Questions and answers on a nanobody for a MoaD/ThiS family protein

What chemistry does a binder have to satisfy on this target? The target is a MoaD/ThiS family protein from a Deltaproteobacteria bacterium, and the site considered here mixes three kinds of surface. There is a greasy, proline-rich patch (L53, L55, P56, L70, P71, L74), a set of positive lysines (K32, K50, K54) and a set of negative acids (D69, E72, E75), with the polar Q58 among them. A binder has to cover the greasy part while placing opposite charges against both the lysines and the acids.

The binder is a nanobody, a single antibody domain that makes contact mostly through three loops, CDR1, CDR2 and CDR3. Its residues are numbered sequentially along the chain shown, not by an antibody scheme. Structures and outcomes alike are computed, and nothing here has been measured in a laboratory.

Target sequence: MARVRVKLAGMIERRMVNQVYEEELEKELRLKELFERLDKKGGRSKRYFKQMLKLPIQPVLLINGEQSDLPEALEKVVKDGDEIALLMPMAGG

Starting nanobody sequence: DVQLQESGGGLVQAGGSLRLSCAASGSILSLNAIGWWRQAPGKEREFVARIDRDGKIKLADSVKGRFTISIDSAENTLALQMNRLKPEDTAVYYCFAWDGDTYWGQGTQVTVSS

Co-folded model of the target and the binder:
Amino acid sequence: MARVRVKLAGMIERRMVNQVYEEELEKELRLKELFERLDKKGGRSKRYFKQMLKLPIQPVLLINGEQSDLPEALEKVVKDGDEIALLMPMAGG
Amino acid sequence: DVQLQESGGGLVQAGGSLRLSCAASGSILSLNAIGWWRQAPGKEREFVARIDRDGKIKLADSVKGRFTISIDSAENTLALQMNRLKPEDTAVYYCFAWDGDTYWGQGTQVTVSS
Repeated sequence: MARVRVKLAGMIERRMVNQVYEEELEKELRLKELFERLDKKGGRSKRYFKQMLKLPIQPVLLINGEQSDLPEALEKVVKDGDEIALLMPMAGG
Repeated sequence: DVQLQESGGGLVQAGGSLRLSCAASGSILSLNAIGWWRQAPGKEREFVARIDRDGKIKLADSVKGRFTISIDSAENTLALQMNRLKPEDTAVYYCFAWDGDTYWGQGTQVTVSS
């Protein structure tokens, strides 16, 4: 069972979104599957990860404080203790 | 959805060259990225190369200097020129597209004999 922390922050549809998730994963997930799981928890109108990834200005993905390239990093398996951040700049929008 | 079809795989001797092609159903220029991954027997799928929407190219370290990635916008195709092939390059090569969702082709086999 892996324990992971995920931060999501940025301007989505003219609202500042700042979310922190703490998850225990009972099975192995790729990062894209983790983001899909978190979007499902937020309800149908709050698919923030999907919305961020589809924007023309691509977000910055940090894994354990280091920038990872999109979309490659979405295929990686999430490990126990991972700290993940998906971040959009506020300016330039 | 983006539909992708690879072609150009085959058997080649070490030191040889192959050119892979990927045809896409929608405009390649509207994608956030398009590129290639590969999977050798018994190994995980690994990144090979991509072109992002700004035309910026990324190549895996293992193929730098040997592989070239390009887009033919008139034909709406992605190409991978593979030179100085090694047995380690033997794999199924997958075209991928990225627009916030990931789309994969069916794959094309490249076999490099020593």

In the starting model, the binder's A33 (CDR1), F96 and W98 (both CDR3) lie against the target's P71, and W98 also reaches L53, L74 and Q58. The binder's R50 and K58 (CDR2) face the acids E72 and D69, while D99 and D101 (CDR3) face the lysines K54 and K50. Each candidate below changes the incumbent, meaning the best design so far, and replaces it only if predicted to bind better.

1. What does the change A33->L, which puts a larger greasy side chain in CDR1, do to the starting design?
Result: The candidate is expected to be a much weaker binder, and the incumbent stays. In the incumbent, the small A33 sits against the target's P71. With L33 the model settles on no trustworthy placement, so there are no new contacts to compare. A likely reason is size: leucine may be too bulky for the space beside P71.

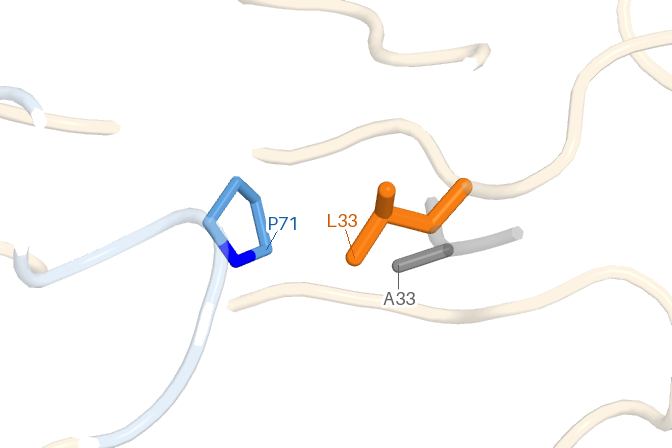
Close-up of A33->L, with the old side chain in gray, the new one in orange and the target's P71 in blue. Throughout, dashed lines are the polar contacts of just the one model drawn; only those that persist from model to model count as bonds in the text.

2. What if the same residue takes a large aromatic ring instead, A33->W?
Result: Again a much weaker binder is expected, and the incumbent is kept. A33 touches P71 before the change; afterwards the model offers no reliable position for W33. Tryptophan is greasy and could in principle suit a proline, so bulk is again the plausible problem, though without a dependable model this remains a guess.

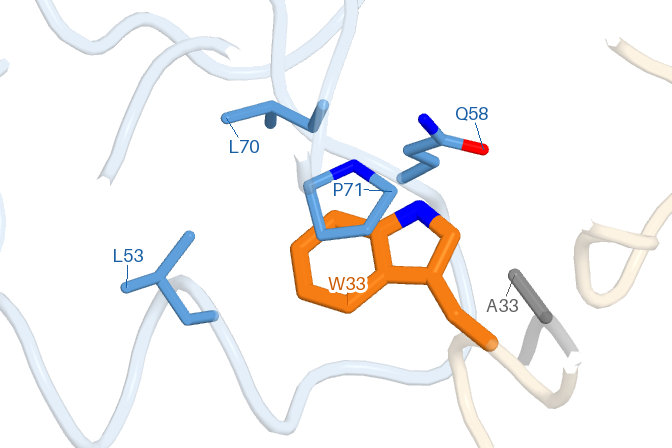
Close-up of A33->W with the target's L53, Q58, L70 and P71.

3. Next door in CDR1, how does the incumbent respond to N32->F, a polar side chain exchanged for an aromatic one?
Result: This candidate is expected to be a stronger binder and becomes the new incumbent. N32 makes only slight contact with the target's L53, L55 and Q58. F32 lies firmly against K54, P56 and Q58. The gain probably comes from the broad, greasy ring, which covers more of this surface than asparagine can.

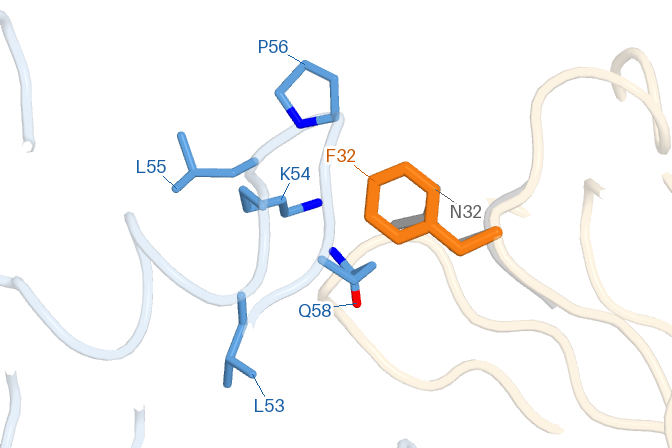
Close-up of N32->F with the target's L53, K54, L55, P56 and Q58.

4. What happens when three changes arrive together, D54->F in CDR2 with F96->Y and W98->Y in CDR3?
Result: A much stronger binder is expected, and this candidate takes over as the incumbent. Y96 keeps F96's contact with the target's P71 and adds a hydrogen bond to E72. Y98 keeps the hydrogen bond to Q58 and the contacts with P71 and L74, and lies against Q58 while giving up L53. The binder's T102 also gains a hydrogen bond to K32. Residue 54 has no steady target contact before or after, so its part is unclear. Tyrosine's mix of ring and hydroxyl plausibly suits this half-greasy, half-polar area, but the three changes cannot be credited separately.

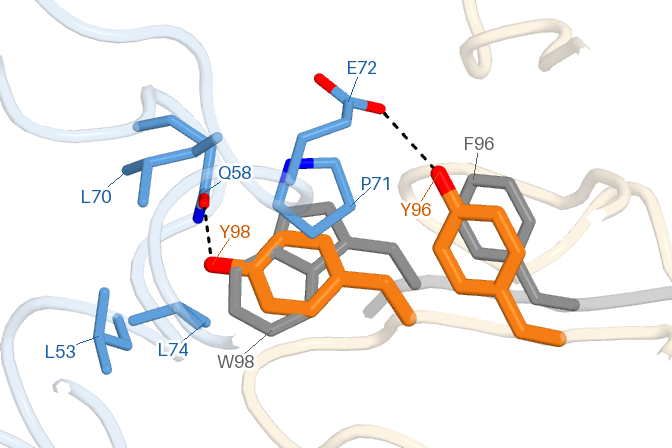
Close-up of W98->Y and F96->Y with the target's L53, Q58, L70, P71, E72 and L74.

5. How does the incumbent take R50->Q and R53->K in CDR2 along with T102->L in CDR3?
Result: The prediction is a much weaker binder, so the incumbent remains. R50 forms a salt bridge with the target's E72, the side chain of R53 hydrogen-bonds to the backbone of P56, and T102 hydrogen-bonds to K32. None of the three replacements has a dependable placement in the model. Glutamine carries no charge to pair with E72 and leucine cannot hydrogen-bond through its side chain, so either loss could contribute; the trial does not separate them.

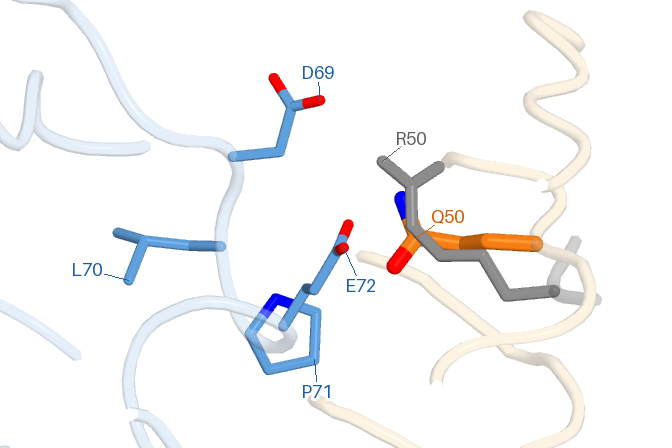
Close-up of R50->Q with the target's D69, L70, P71 and E72.

6. What does K58->Y, a positive CDR2 side chain exchanged for a neutral aromatic one, do?
Result: The candidate is expected to be a weaker binder, by a plain rather than a large margin, and is not carried forward. K58 forms salt bridges with the target's D69 and E72, whereas Y58 has no lasting contact with the target. Nearby, the binder's R50 gains contact with P71 as A33 loses it. The simplest inference is that tyrosine, being uncharged, cannot replace lysine's attraction to two acids.

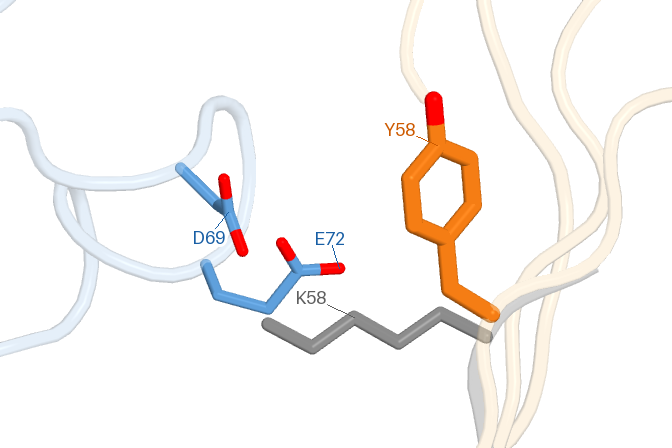
Close-up of K58->Y with the target's D69 and E72.

7. Can the incumbent accept F32->K, R53->Y and Y96->F, one change in each of the three loops?
Result: It is expected to become a much weaker binder, and the incumbent holds its place. K32 still touches the target's K54 and bonds to the backbone of L55, but it gives up F32's contacts with P56 and Q58. Y53 loses R53's hold on P56, and F96, lacking a hydroxyl, loses the hydrogen bond to E72. Y98 also lets go of Q58. Placing a positive lysine beside the target's K54 may add repulsion, though the share of each change is unknown.

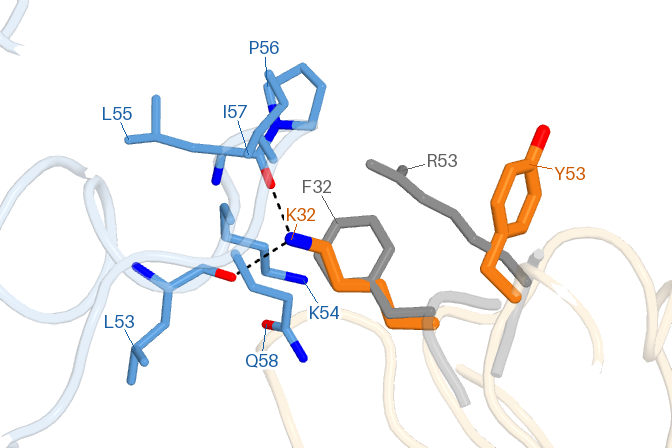
Close-up of F32->K and R53->Y with the target's L53, K54, L55, P56, I57 and Q58.

8. In CDR3, what follows from D99->A, which removes a negative charge?
Result: A much weaker binder is expected, and the incumbent is unchanged. D99 holds the target's K54 in two ways, by a salt bridge from its side chain and a hydrogen bond from its backbone. A99 has no reliable modelled position. Alanine cannot form the salt bridge, so the lost charge pairing is the likely cause.

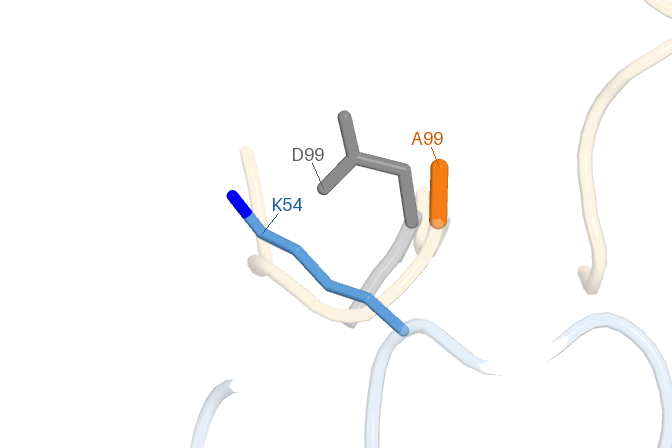
Close-up of D99->A with the target's K54.

9. Back in CDR1, what is the effect of A33->S, which adds a small hydroxyl?
Result: This candidate is expected to be a stronger binder and becomes the incumbent. The local contact actually thins, since S33 only grazes the target's P71 where A33 rests on it. Elsewhere the binder's Y96 gains contact with E75, while R53 no longer lies against P56. Serine is nearly as small as alanine, which may explain why it is tolerated, but these contacts do not clearly account for the gain.

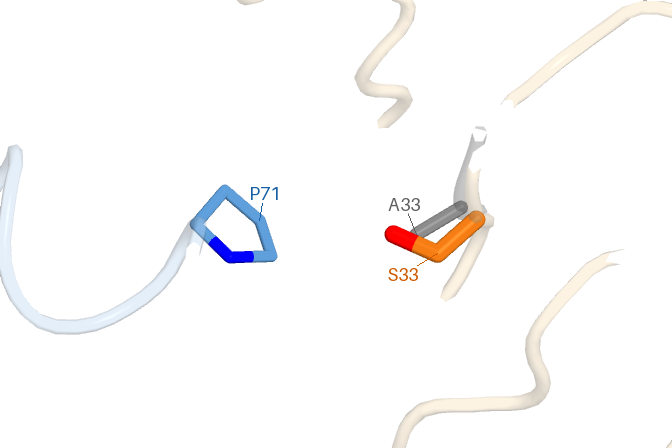
Close-up of A33->S with the target's P71.

10. What does Y96->R in CDR3 do, exchanging a neutral ring for a positive chain?
Result: The candidate is expected to be a much weaker binder and is set aside. On paper the position itself looks well served: R96 keeps Y96's contacts with the target's P71 and E75 and turns the hydrogen bond to E75 into a salt bridge. The losses lie nearby, where Y98 stops touching Q58 and T102 loses its hydrogen bond to K32. Those losses may matter, but the contacts at residue 96 do not explain the size of the drop.

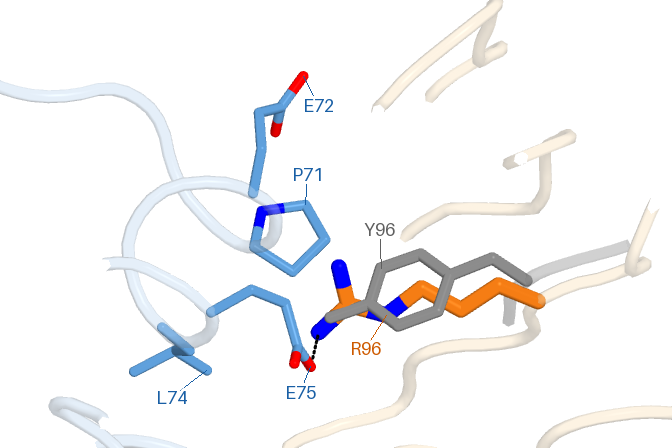
Close-up of Y96->R with the target's P71, E72, L74 and E75.

11. And T102->K, which places a long positive side chain near the end of CDR3?
Result: The model expects a much weaker binder, and the incumbent stays. T102 hydrogen-bonds to the target's K32, and K102 finds no trustworthy placement. Two positive lysines would tend to repel each other, which is a reasonable explanation alongside the loss of threonine's hydroxyl.

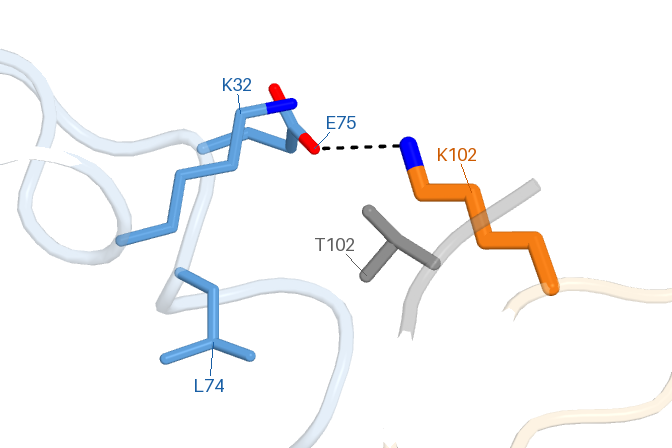
Close-up of T102->K with the target's K32, L74 and E75.

12. How does Y98->V, a small greasy side chain in place of tyrosine, fare in CDR3?
Result: Much weaker binding is predicted, and the change is dropped. V98 still touches the target's P71 and L74 but loses both the hydrogen bond and the contact with Q58. The binder's F32 shifts as well, leaving K54 and P56 for L53, P59 and L70, and R50 loses its salt bridge with D69. Valine has neither ring nor hydroxyl, so it probably cannot serve the polar Q58 as tyrosine does.

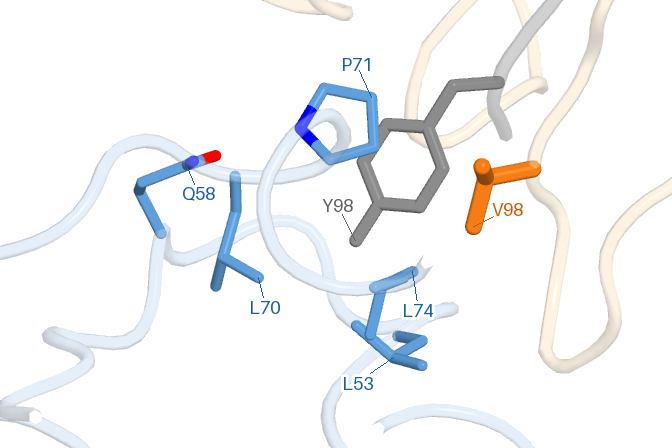
Close-up of Y98->V with the target's L53, Q58, L70, P71 and L74.

13. What comes of combining F32->W in CDR1 with R50->K and K58->N in CDR2?
Result: The combination is expected to be a much weaker binder, leaving the incumbent in place. W32 keeps most of F32's contacts but trades the target's P56 for L53. K50 holds its salt bridge with E72 but loses the one with D69, and N58, now uncharged, has no steady contact at all. Y98 also loses Q58. With both salt bridges to D69 gone, weaker charge pairing is a fair suspicion, not a proven cause.

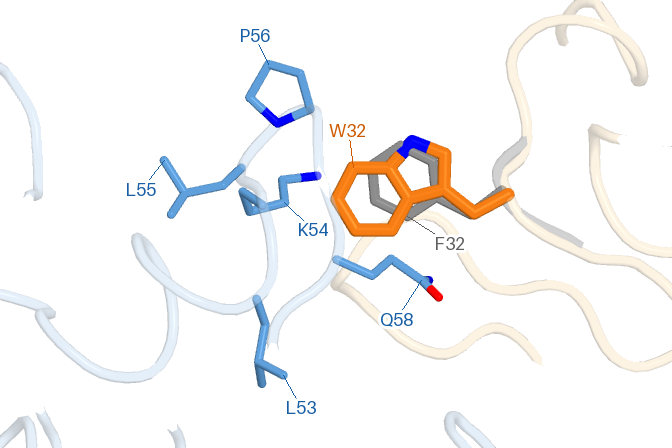
Close-up of F32->W with the target's L53, K54, L55, P56 and Q58.

14. What if R50->W, Y96->N and Y98->L are made at once?
Result: A much weaker binder is expected, and the incumbent is retained. W50 rests on the target's D69 and P71 but can form no salt bridge with D69 or E72. N96 merely grazes E75, and L98 touches L53 and L74 without reaching Q58 or P71. F32 drifts off K54, P56 and Q58 too. The three changes together remove charge, aromatic surface and hydrogen bonding, and their effects cannot be told apart.

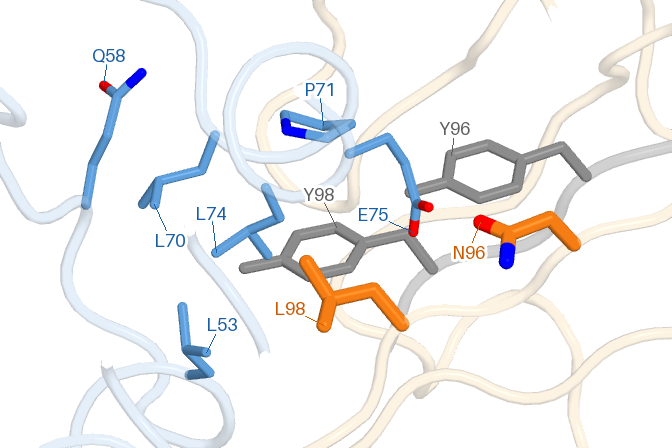
Close-up of Y98->L and Y96->N with the target's L53, Q58, L70, P71, L74 and E75.

15. How about F32->D in CDR1 with R50->Y and K58->N in CDR2?
Result: This too is predicted to bind much more weakly, and it is not kept. The incumbent's F32 covers the target's K54, L55, P56 and Q58, while R50 and K58 pair with its acids. No replacement has a dependable position. Removing two positive charges that face D69 and E72 is a likely contributor, but the trial cannot isolate it.

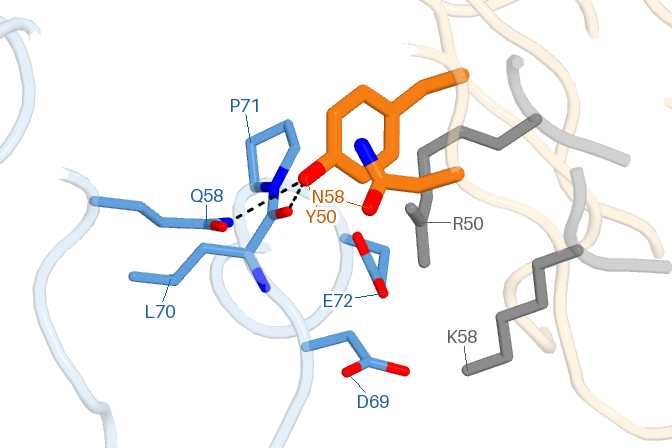
Close-up of R50->Y and K58->N with the target's Q58, D69, L70, P71 and E72.

16. Taken alone, what does F32->W do, one aromatic ring for a larger one?
Result: The candidate is expected to be a weaker binder, plainly but not drastically, so the incumbent stands. W32 touches the same target residues as F32, namely K54, L55, P56 and Q58, and S33 even gains contact with P71. The contacts therefore do not explain the loss; tryptophan's extra bulk is one possibility.

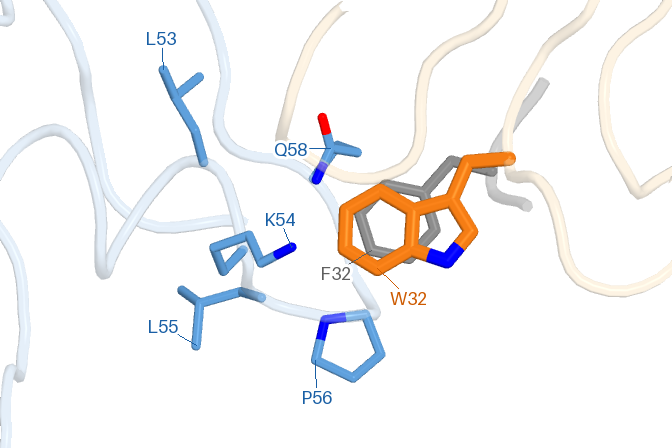
Close-up of F32->W with the target's L53, K54, L55, P56 and Q58.

17. Does T102->S, which keeps a hydroxyl but drops a methyl group, change much?
Result: Yes, a much weaker binder is expected, and the incumbent is kept. S102 only brushes the target's K32 and E75, without T102's hydrogen bond to K32. The neighbouring Y96 also loses its hydrogen bond and its contact with E75. Having a hydroxyl is evidently not enough in the model; the missing methyl may leave the side chain less well held.

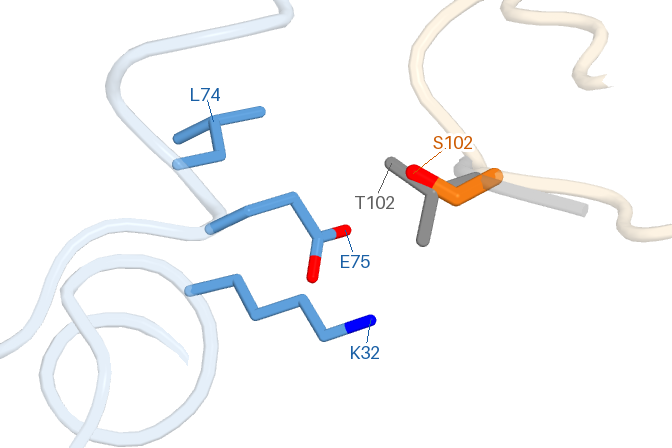
Close-up of T102->S with the target's K32, L74 and E75.

18. Finally, what does Y98->L alone do in CDR3?
Result: It is expected to give a much weaker binder, and the incumbent is not replaced. L98 keeps the target's P71 and L74 and gains L53, but loses Q58 entirely. Around it, F32 leaves P56, R53 loses its bond to the backbone of P56, and the hydrogen bond from D99's backbone to K54 disappears. More greasy contact does not make up for these losses, probably because leucine cannot hydrogen-bond to Q58.

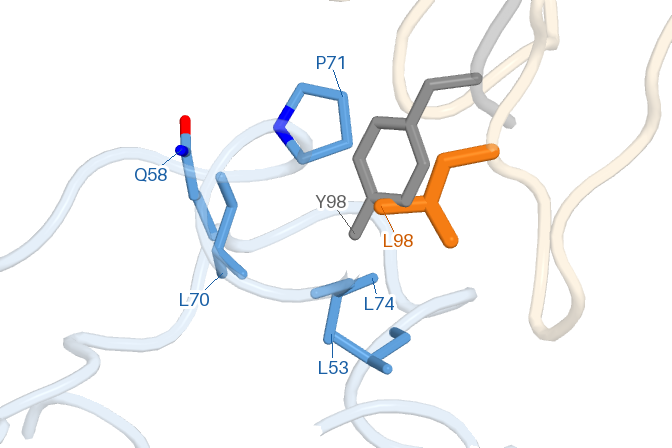
Close-up of Y98->L with the target's L53, Q58, L70, P71 and L74.

Which design is best overall? It is the incumbent from candidate 9, which carries N32->F, A33->S, D54->F, F96->Y and W98->Y, and it is expected to be a much stronger binder than the starting design.

Final nanobody sequence: DVQLQESGGGLVQAGGSLRLSCAASGSILSLFSIGWWRQAPGKEREFVARIDRFGKIKLADSVKGRFTISIDSAENTLALQMNRLKPEDTAVYYCYAYDGDTYWGQGTQVTVSS

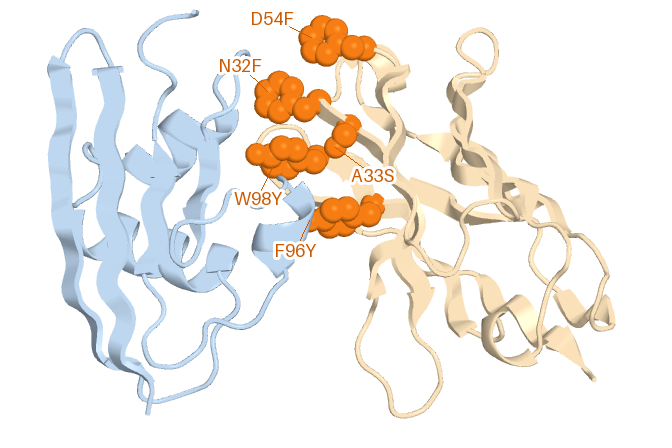
The whole final complex, with the target in pale blue, the binder in pale orange and the side chains that differ from the start as orange spheres.

What does this target want from a binder? The predictions favor tyrosine at 98, touching the target's P71 and L74 while hydrogen-bonding to Q58; valine and leucine each fail there alone. Tyrosine is also favored at 96, by P71 and E75, where arginine fares badly despite a salt bridge. At 32 they favor phenylalanine over asparagine and, by a smaller margin, over tryptophan. Residue 33 should stay small: serine and alanine suit it, leucine and tryptophan do not.

Charge should be matched to its opposite. D99 faces K54, and losing its charge is predicted to be costly. D101 pairs with K50 and K54 but is never changed, so its importance is untested. K58 faces D69, and a neutral tyrosine there is expected to weaken binding. R50 pairs with D69 and E72, and R53 bonds to the backbone of P56; keeping both arginines looks wise, but they are changed only alongside other residues, so the evidence is indirect. T102 is favored next to K32, as even serine falls well short. The benefit of F54 is unresolved, because it arrives with two other changes and touches nothing steadily.

What the predictions advise against is bulk at 33, purely greasy side chains at 98, and a positive charge at 102 near K32. They also caution against judging a change by its own contacts alone, since several losses here come with shifts in neighbouring residues.